The target of this talk was an allophanate hydrolase-related protein from Propionibacteriaceae, possibly just one domain of it: MGETSPDVEVAVVGAHLSGMPLNHQLVEAEASLVVRSHTAPRYRLFDLGLEPARPGLVRDVANGTVIEVEVWALSEAAFGRFVNLLASPLAMGHIELTDGRWVNGFVCEPYALGSATDISSCGGWRRYVSQGAVHK
The binder was a nanobody of 116 residues, and this was its starting sequence: EVKLVESGGGLVQPGGSLRLSCAASGSTFRMKIMGWYRQTPGKQRDLVADINASGLALYGDSVKGRFTISRDNTKNTVYLQMNSLKPEDTAVYYCYGLDEGNKLYWGQGTQVTVSS

Structure prediction before any mutation:
């Protein structure tokens, strides 16, 4: 934590993860990493085929698995700006973590899944990208 | 019943090394992912490293380059080689595993203490 307590936590699963292309947006917003974790075993992850490359996270109680996340803390103002800039099929929702907490996080609308590749078996976006499946 | 049993914790001076082990006992089974979390008092468990069945590993930024995770599938065992240890690495280290049915298992934890 920095010098002040951040107001809002957000779970990220894709391009905003440490070492991924959009992580700088969190750093520039003066966000701080709280923890590295996983979702509860009730989520699936999809490569949406977008540019820039981004995954879609979907809750699936029956067929889900754990997906790598990072939880970042940021101001209400920065959080509001991220929500304002979200474009379909991504939306802000709540994500269940392995410790039972629910935190704000990017989720994916189901209509986008028909053309997406299910990458849940990789366990997370960073592992998927490191296998060379996505142009960086 | 599947149990994850950690070992190898202890007290070490800064700059030292430890090797943690975690064995899945109780049955033969397939683990999709095995890995390690760590926790200090009053804080959430933080993911240190994990490794899938084909040997692809991921590391938290604070341990990358210092820690190496590996697994022996014939022994159902995961190892964490911890080098260049720092006081901030002091924590209880928990083994975890995810089986083919997406069931999560946790070990009981092993204490690692880094102090002079």
């Amino acid at each position: 934590m920095g010098e002040t307590s951040p107001d809002v936590e957000v779970a990220v699963v894709g391009a905003h993860l440490s070492g991924m292309p959009l992580n700088h947006q969190l750093v520039e917003a003066e966000a701080s990493l709280v923890v590295r974790s996983h979702t509860a075993p009730r989520y699936r992850l999809f490569d949406l085929g977008l540019e820039p490359a981004r995954p879609g996270l979907v809750r699936d109680v029956a067929n889900g698995t754990v997906i790598e996340v990072e939880v970042w803390a940021l101001s209400e103002a920065a959080f509001g700006r991220f929500v304002n800039l979200l474009a379909s099929p991504l939306a802000m929702g709540h994500i269940e973590l392995t410790d039972g907490r629910w935190v704000n996080g990017f989720v994916c609308e189901p209509y986008a899944l028909g053309s997406a590749t299910d990458i849940s078996s990789c366990g997370g976006w960073r592992r998927y990208v490191s296998q060379g499946a996505v142009h960086k | 019943e599947v149990k994850l049993v950690e070992s190898g914790g202890g007290l070490v001076q800064p700059g030292g090394s430890l090797r943690l082990s975690c064995a899945a006992s109780g049955s033969t089974f397939r683990m999709k992912i095995m890995g390690w979390y760590r926790q200090t008092p009053g804080k959430q468990r933080d993911l240190v490293a994990d490794i899938n069945a084909s040997g692809l590993a991921l590391y938290g930024d604070s341990v990358k380059g210092r820690f190496t995770i590996s697994r022996d599938n014939t022994k159902n065992t995961v190892y964490l080689q911890m080098n260049s240890l720092k006081p901030e690495d002091t924590a209880v280290y928990y083994c975890y595993g995810l089986d083919e049915g997406n069931k999560l298992y946790w070990g009981q934890g092993t204490q690692v203490t880094v102090s002079s």

Both chains are numbered sequentially from their first residue, so the nanobody numbers do not follow an antibody scheme. Every structure and every change in binding I describe is a model's prediction; none of it was measured.

The site on the target had three parts. A strand offered Val35, Arg36, Ser37 and His38. A helix offered Arg126, Arg127, Ser130 and Gln131, with Ser120 to Cys122 close by. A loop offered Gly64, Thr65 and Val66. It was a polar, positively charged surface with a small greasy patch at Val66.

In the starting model, the binder's framework residues Tyr37, Gln44, Asp46 and Leu47 lay along the strand. Asp50, Leu56 and Leu58, from the second CDR, faced Arg127 and its neighbors. In the third CDR, Tyr96 met His38, Leu98 and Leu104 packed against Val66, and Asn102 held the loop at Gly64 and Thr65.

The first mutant carried Asn102 to Leu. Asn102 hydrogen-bonded to Thr65 and to the backbone of Gly64, and also packed against Thr65. The mutant ranked worse than the starting design, which remained the best design so far. The model gave no dependable placement for Leu102. A likely reason is that a greasy side chain cannot replace those hydrogen bonds.

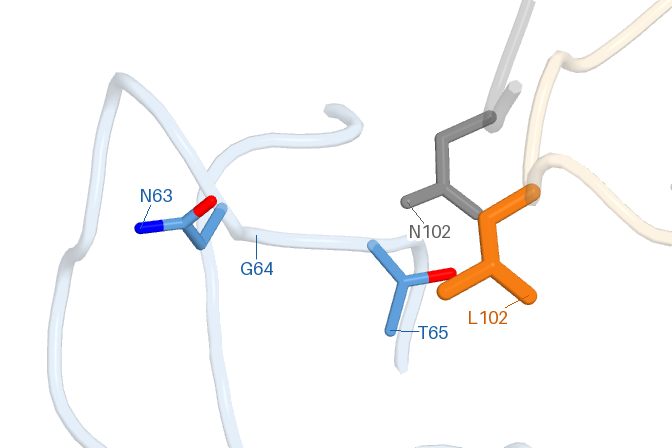
Asn102 to Leu, with the old side chain in gray, the new one in orange and target residues Asn63, Gly64 and Thr65 in blue. Dashes in these pictures mark polar contacts in a single prediction; the text goes by what most predictions agree on, which may be fewer bonds.

Next came Asp50 to Glu. Asp50 made a salt bridge with the target's Arg127 and a hydrogen bond to His38. Predicted binding was much weaker, and the mutation was dropped. Glu50 had no reliable position in the model. Since the charge was unchanged, the extra length of Glu may have been the problem.

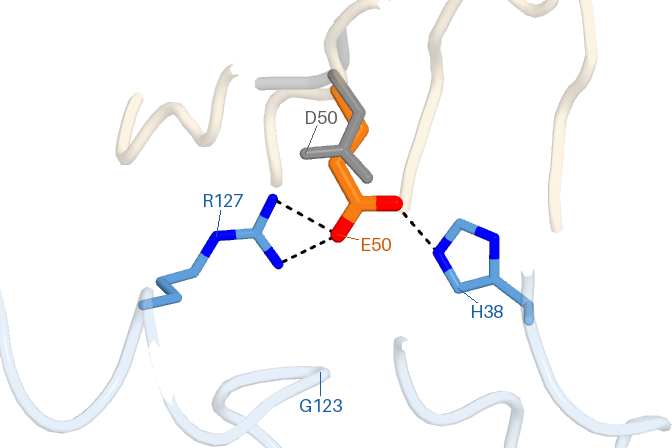
Asp50 to Glu, near target residues His38, Gly123 and Arg127.

The next mutant changed Ile33, in the first CDR, to Asp. Ile33 only grazed Gly123 and Arg127. The mutation was predicted to be tolerated, with a rank about level, so Ile33 stayed in the best design so far. Asp33 did form a salt bridge with Arg127, as opposite charges would suggest, but the contacts don't show why this brought no gain.

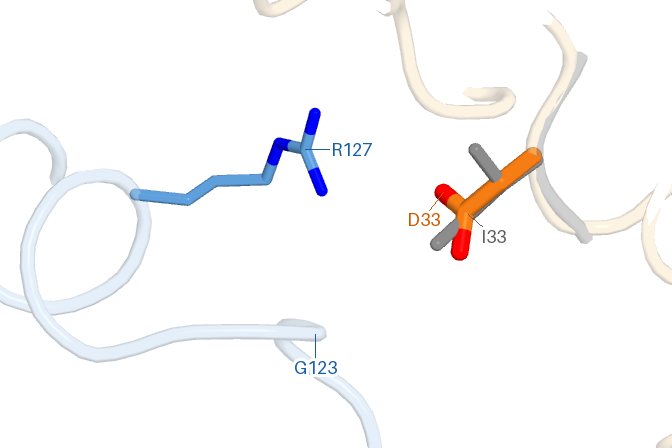
Ile33 to Asp, near target residues Gly123 and Arg127.

Then Ile33 to Val, Asn52 to Gly and Leu58 to Val were made together. Ile33 and Asn52 had only slight contacts, both involving Arg127, while Leu58 packed on Arg126 and Arg127. The combination was predicted to be severely damaging and was not kept. None of the three new residues was placed with confidence. All three side chains shrank, which may have cost packing, but the mutant cannot say which loss mattered.

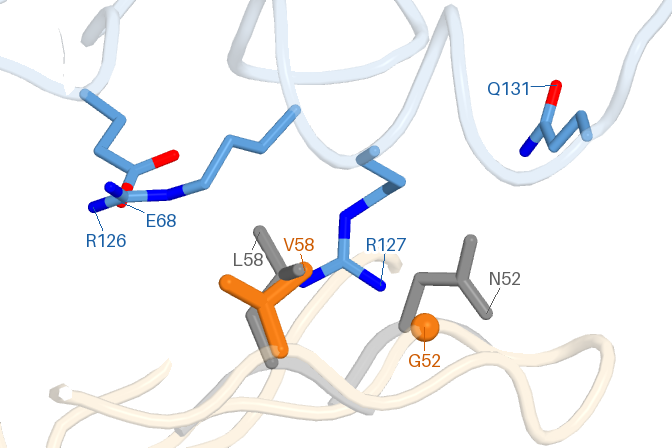
Leu58 to Val and Asn52 to Gly, near target residues Glu68, Arg126, Arg127 and Gln131.

At the other end of the interface, Leu104 was changed to Met. Leu104 packed on Val66. The predicted effect was close to neutral, and Leu104 was retained. Met104 made light contact with His38, Val66 and Thr98. Both side chains are greasy and similar in size, which probably explains the small difference.

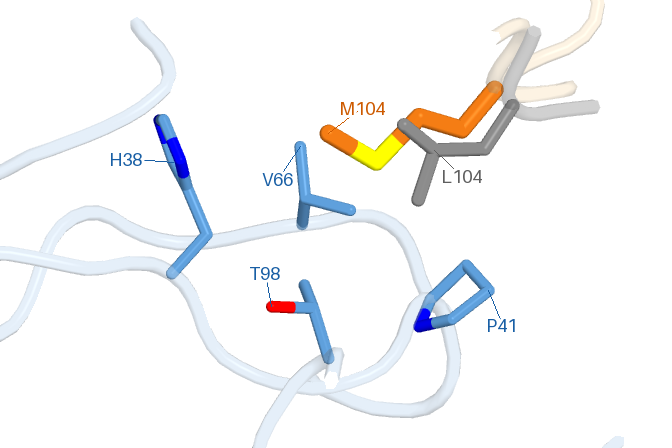
Leu104 to Met, near target residues His38, Pro41, Val66 and Thr98.

The following mutant returned to Asp50, this time with Gln. The old contacts were the salt bridge with Arg127 and the hydrogen bond to His38. It ranked far lower, so Asp50 stayed. The model could not settle Gln50. Gln is longer than Asp and has no charge to offer Arg127, and either difference could have hurt.

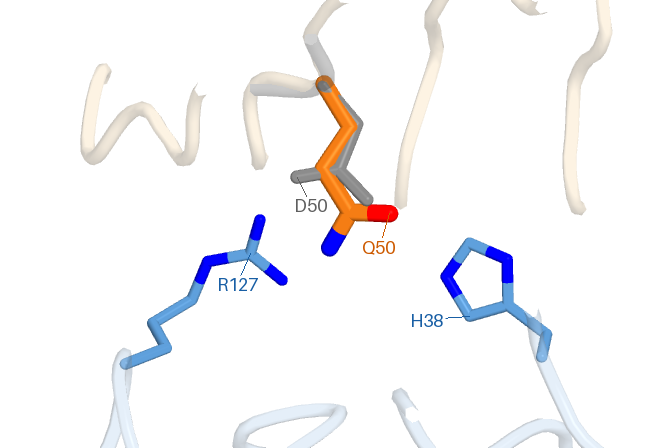
Asp50 to Gln, laid onto the earlier design's pose, near target residues His38 and Arg127.

Asn52 to Asp followed. Asn52 sat in the second CDR and made only slight contact with Arg127 and Gln131. Predicted binding was stronger, and this mutant became the best design so far. Asp52 packed on Arg127 and formed a salt bridge with it, a natural match of charges. Elsewhere, Leu47 gained packing on Glu68, while Asp46 lost its salt bridge with Arg36.

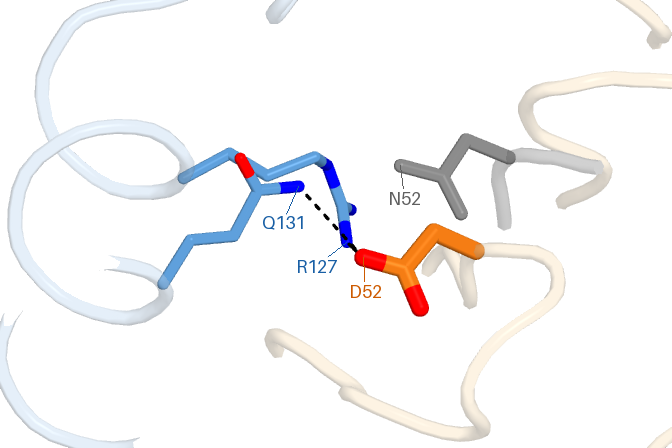
Asn52 to Asp, near target residues Arg127 and Gln131.

On that background, Lys32 to Ser, Asp52 to Ser and Asn102 to Leu were combined. Lys32 brushed Ser121, Asp52 held Arg127, and Asn102 bonded to and packed on Thr65. The mutant ranked much worse and was discarded. No new side chain had a trustworthy placement. Losing the charge at Asp52 and the polar group at Asn102 may both have contributed, but the shares can't be separated.

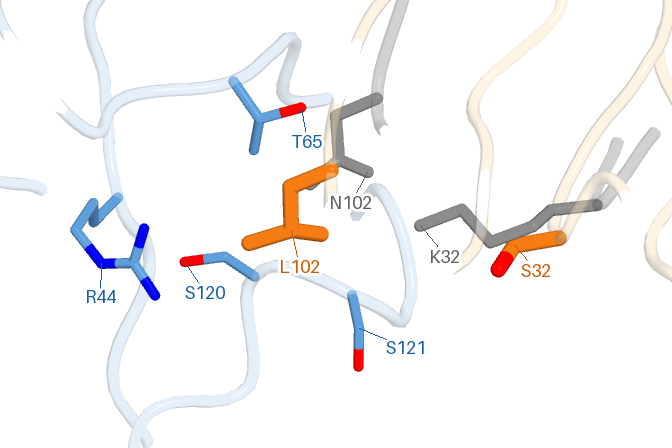
Asn102 to Leu and Lys32 to Ser, near target residues Arg44, Thr65, Ser120 and Ser121.

Another mutant joined Asp50 to Phe, Leu58 to Phe and Tyr96 to Asn. Asp50 bridged to Arg127, Leu58 packed on Arg126 and Arg127, and Tyr96 packed on His38. The predicted effect was strongly negative, and all three mutations were left behind. The model was unsure of each new residue. Phe50 could not have kept the salt bridge, though the other two changes may share the blame.

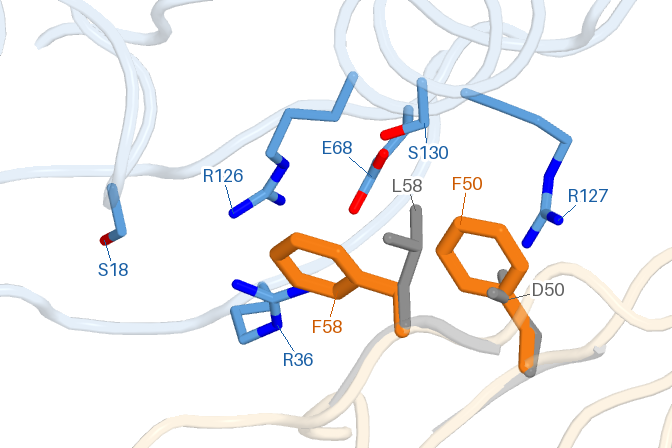
Leu58 to Phe and Asp50 to Phe, laid onto the earlier design's pose, near target residues Ser18, Arg36, Glu68, Arg126, Arg127 and Ser130.

In the third CDR, Leu98 to Phe, Asn102 to Thr and Leu104 to Trp were tried together. Leu98 packed on Val66, Asn102 engaged Thr65, and Leu104 lightly touched Val66 and Thr98. Predicted binding was far weaker, and the best design so far was unchanged. None of the new side chains found a clear position. Two large aromatic rings may have been too bulky near Val66, but this set does not isolate them.

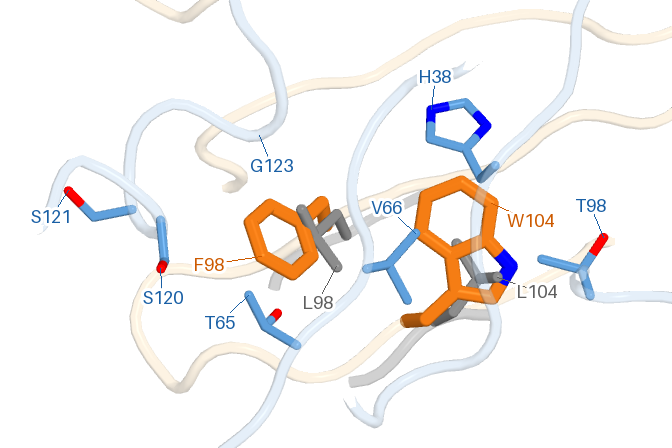
Leu104 to Trp and Leu98 to Phe, near target residues His38, Thr65, Val66, Thr98, Ser120, Ser121 and Gly123.

Lys32 to Tyr came next, in the first CDR. Lys32 had only a faint contact with Ser121. The mutation was predicted to be very damaging, and Lys32 stayed. Tyr32 had no confident placement. It is aromatic and lacks the positive charge, but so slight an old contact doesn't explain so large a drop.

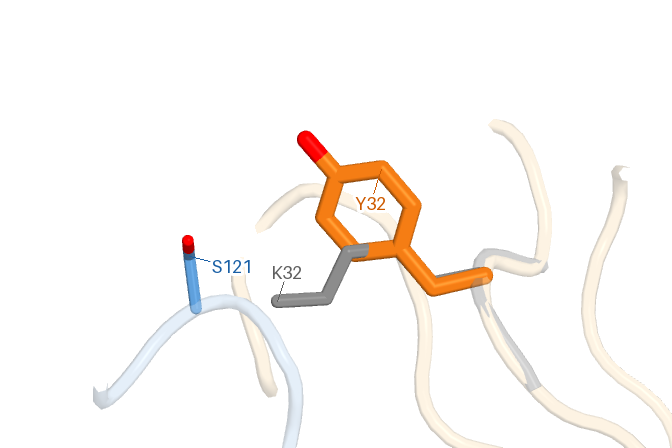
Lys32 to Tyr, laid onto the earlier design's pose, near target residue Ser121.

Then Leu56 was changed to Asp. Leu56 packed on Ser130 and Gln131, and its backbone hydrogen-bonded to Arg127. The mutant ranked much lower and was rejected. The backbone bond survived, but the packing was gone. A charged side chain may simply be unsuited to this spot, although an acid near Arg127 might have been expected to help.

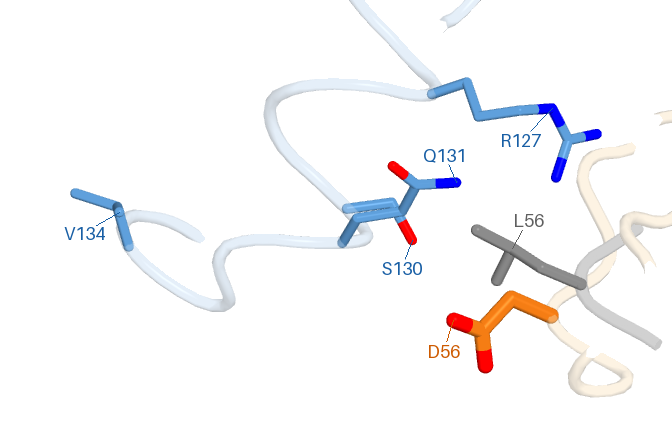
Leu56 to Asp, near target residues Arg127, Ser130, Gln131 and Val134.

Position 33 came up again, with Ile33 to Glu. In the best design so far, Ile33 packed on Arg127. This mutant ranked higher and was carried forward. Glu33 formed a salt bridge with Arg127 and a hydrogen bond to His38; its charge and reach probably suited both. Gln44 also gained a hydrogen bond to Glu9, Asp46 gained packing on Val35, and Leu47 gained a backbone hydrogen bond to Arg36. Leu47 lost its packing on Glu68, and Leu58 its packing on Arg126.

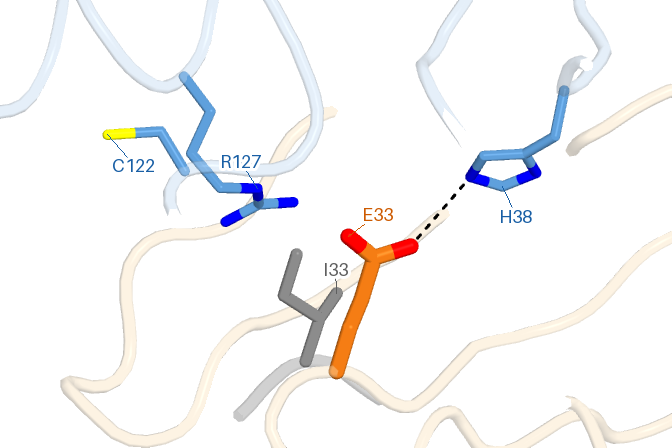
Ile33 to Glu, near target residues His38, Cys122 and Arg127.

The next mutant combined Ile51 to Gln, Asp52 to Lys and Leu104 to Phe. Ile51 barely met Arg127, Asp52 formed its salt bridge there, and Leu104 lightly touched Val66 and Thr98. The combination was predicted to be highly damaging and went no further. The new residues could not be placed reliably. Lys52 would set like charges against each other at Arg127, a plausible cause but not an isolated one.

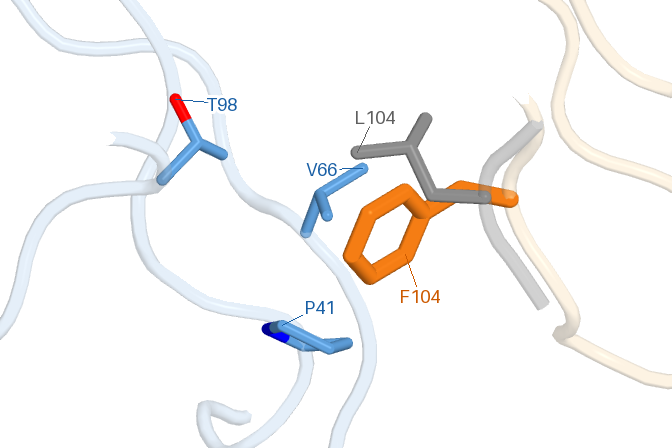
Leu104 to Phe, laid onto the earlier design's pose, near target residues Pro41, Val66 and Thr98.

Asn102 to Glu was then tested alone. Asn102 still hydrogen-bonded to Thr65 and packed on it. Predicted binding was much weaker, so Asn102 was kept. The model offered no firm position for Glu102. Glu is polar too, so its added size or charge may have been the difficulty.

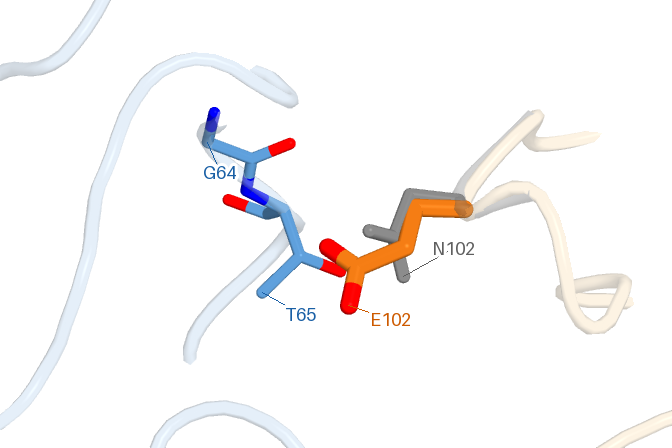
Asn102 to Glu, laid onto the earlier design's pose, near target residues Gly64 and Thr65.

After that, Lys32 to Arg, Leu98 to Ile and Gly101 to Asp were made together. Lys32 skimmed Thr65 and Ser121, Leu98 packed on Val66, and Gly101 had no steady contact with the target. The predicted effect was positive, and this mutant became the best design so far. Arg32 hydrogen-bonded to Thr65, Ile98 still packed on Val66, and Asp101 remained without steady contact. The new bond at Arg32 may have helped, but the three mutations were never separated.

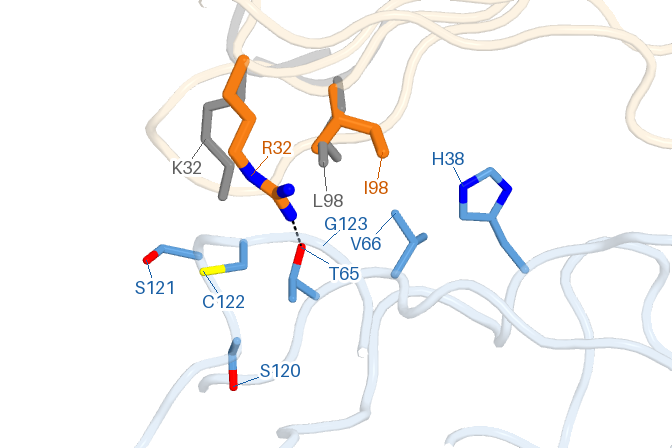
Lys32 to Arg and Leu98 to Ile, near target residues His38, Thr65, Val66, Ser120, Ser121, Cys122 and Gly123.

Asp50 to Gln was repeated on this new background. Asp50 now had salt bridges with both Arg36 and Arg127 and a backbone hydrogen bond to Arg127, despite sitting near the like charge of Glu68. The mutant ranked far worse, and Asp50 remained. This time Gln50 was placed, but with only light contacts to His38, Glu68 and Arg127. Leu58 regained packing on Arg126, while Leu56 lost its packing on Arg127. Loss of the charge pairing is the likely reason.

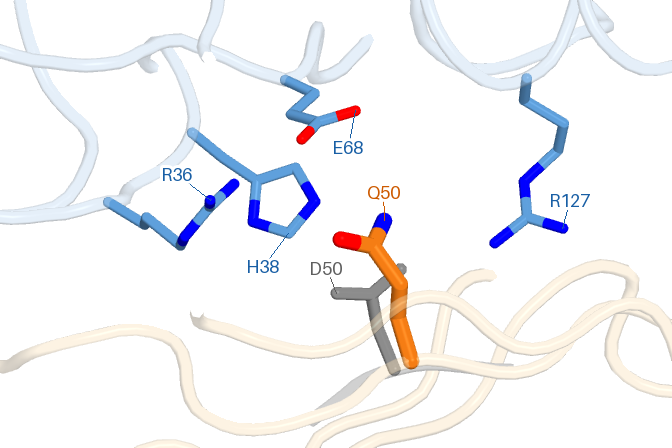
Asp50 to Gln, near target residues Arg36, His38, Glu68 and Arg127.

Another mutant brought Thr28 to Ile, Leu56 to Gly and Asn102 to Ser. Thr28 had no steady target contact, Leu56 packed on Arg127 and Ser130 and made its backbone bond to Arg127, and Asn102 bonded to and packed on Thr65. Together they were predicted to be tolerated, with no clear change in rank, and were not adopted. Gly56 kept the backbone bond, and Ser102 kept both contacts with Thr65. Ser is small and polar like Asn, which may be why it served.

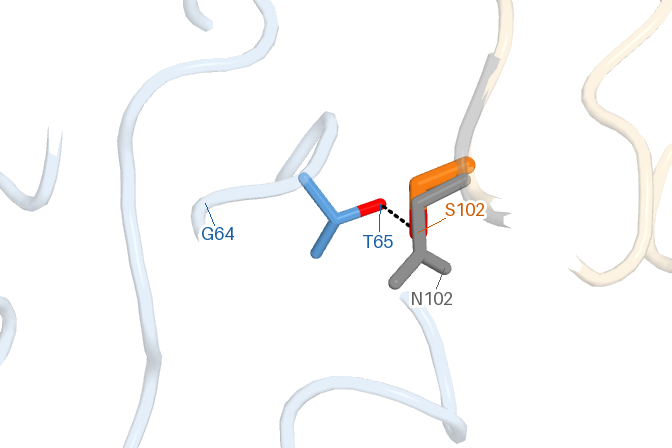
Asn102 to Ser, near target residues Gly64 and Thr65.

That was the last mutant. The best design overall was the one carrying Lys32 to Arg, Ile33 to Glu, Asn52 to Asp, Leu98 to Ile and Gly101 to Asp. It ranked far better than the start, with a confidently predicted interface: EVKLVESGGGLVQPGGSLRLSCAASGSTFRMREMGWYRQTPGKQRDLVADIDASGLALYGDSVKGRFTISRDNTKNTVYLQMNSLKPEDTAVYYCYGIDEDNKLYWGQGTQVTVSS

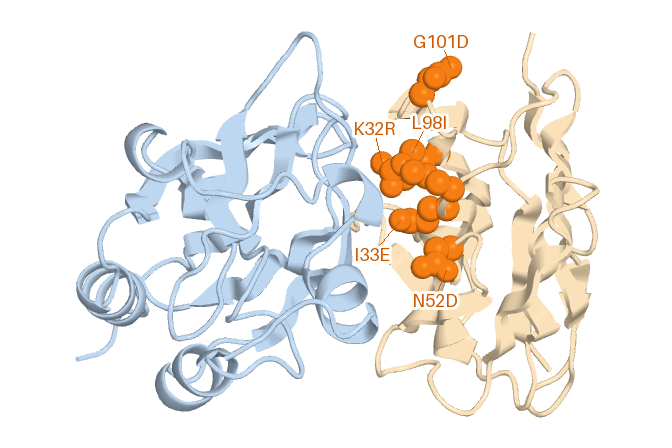
The whole final complex, with the target in pale blue, the binder in pale orange and the side chains that differ from the start as orange spheres.

So what did this target want from a binder? Above all, the predictions favored acids facing Arg127. Position 50 called for Asp itself: Glu and Gln each ranked far worse alone. Position 52 favored Asp over Asn, and position 33 favored Glu over Ile, whereas Asp33, tried on an earlier background, was merely tolerated. Acid was not welcome everywhere, though. Asp56 was damaging, while Gly56 passed in a combination, so that position seemed to need its backbone contact more than a large side chain.

Against Thr65, position 102 favored a small polar residue. Asn was the safe choice and Ser looked acceptable in company, while Leu and Glu both hurt. At position 32, a long, positively charged side chain is the better bet: Arg came with a gain, though alongside two other mutations, and Tyr alone was very damaging.

Around Val66, aliphatic side chains at positions 98 and 104 are the sensible choice. Ile98 came with a gain and Met104 was tolerated, while the bulky aromatics failed only in combinations, so the case against them is suggestive. Leu58 and Tyr96 were also changed only in groups, and keeping them is the cautious course. The framework contacts of Tyr37, Gln44, Asp46 and Leu47 along the strand were never tested, but they persisted into the final model and are worth preserving.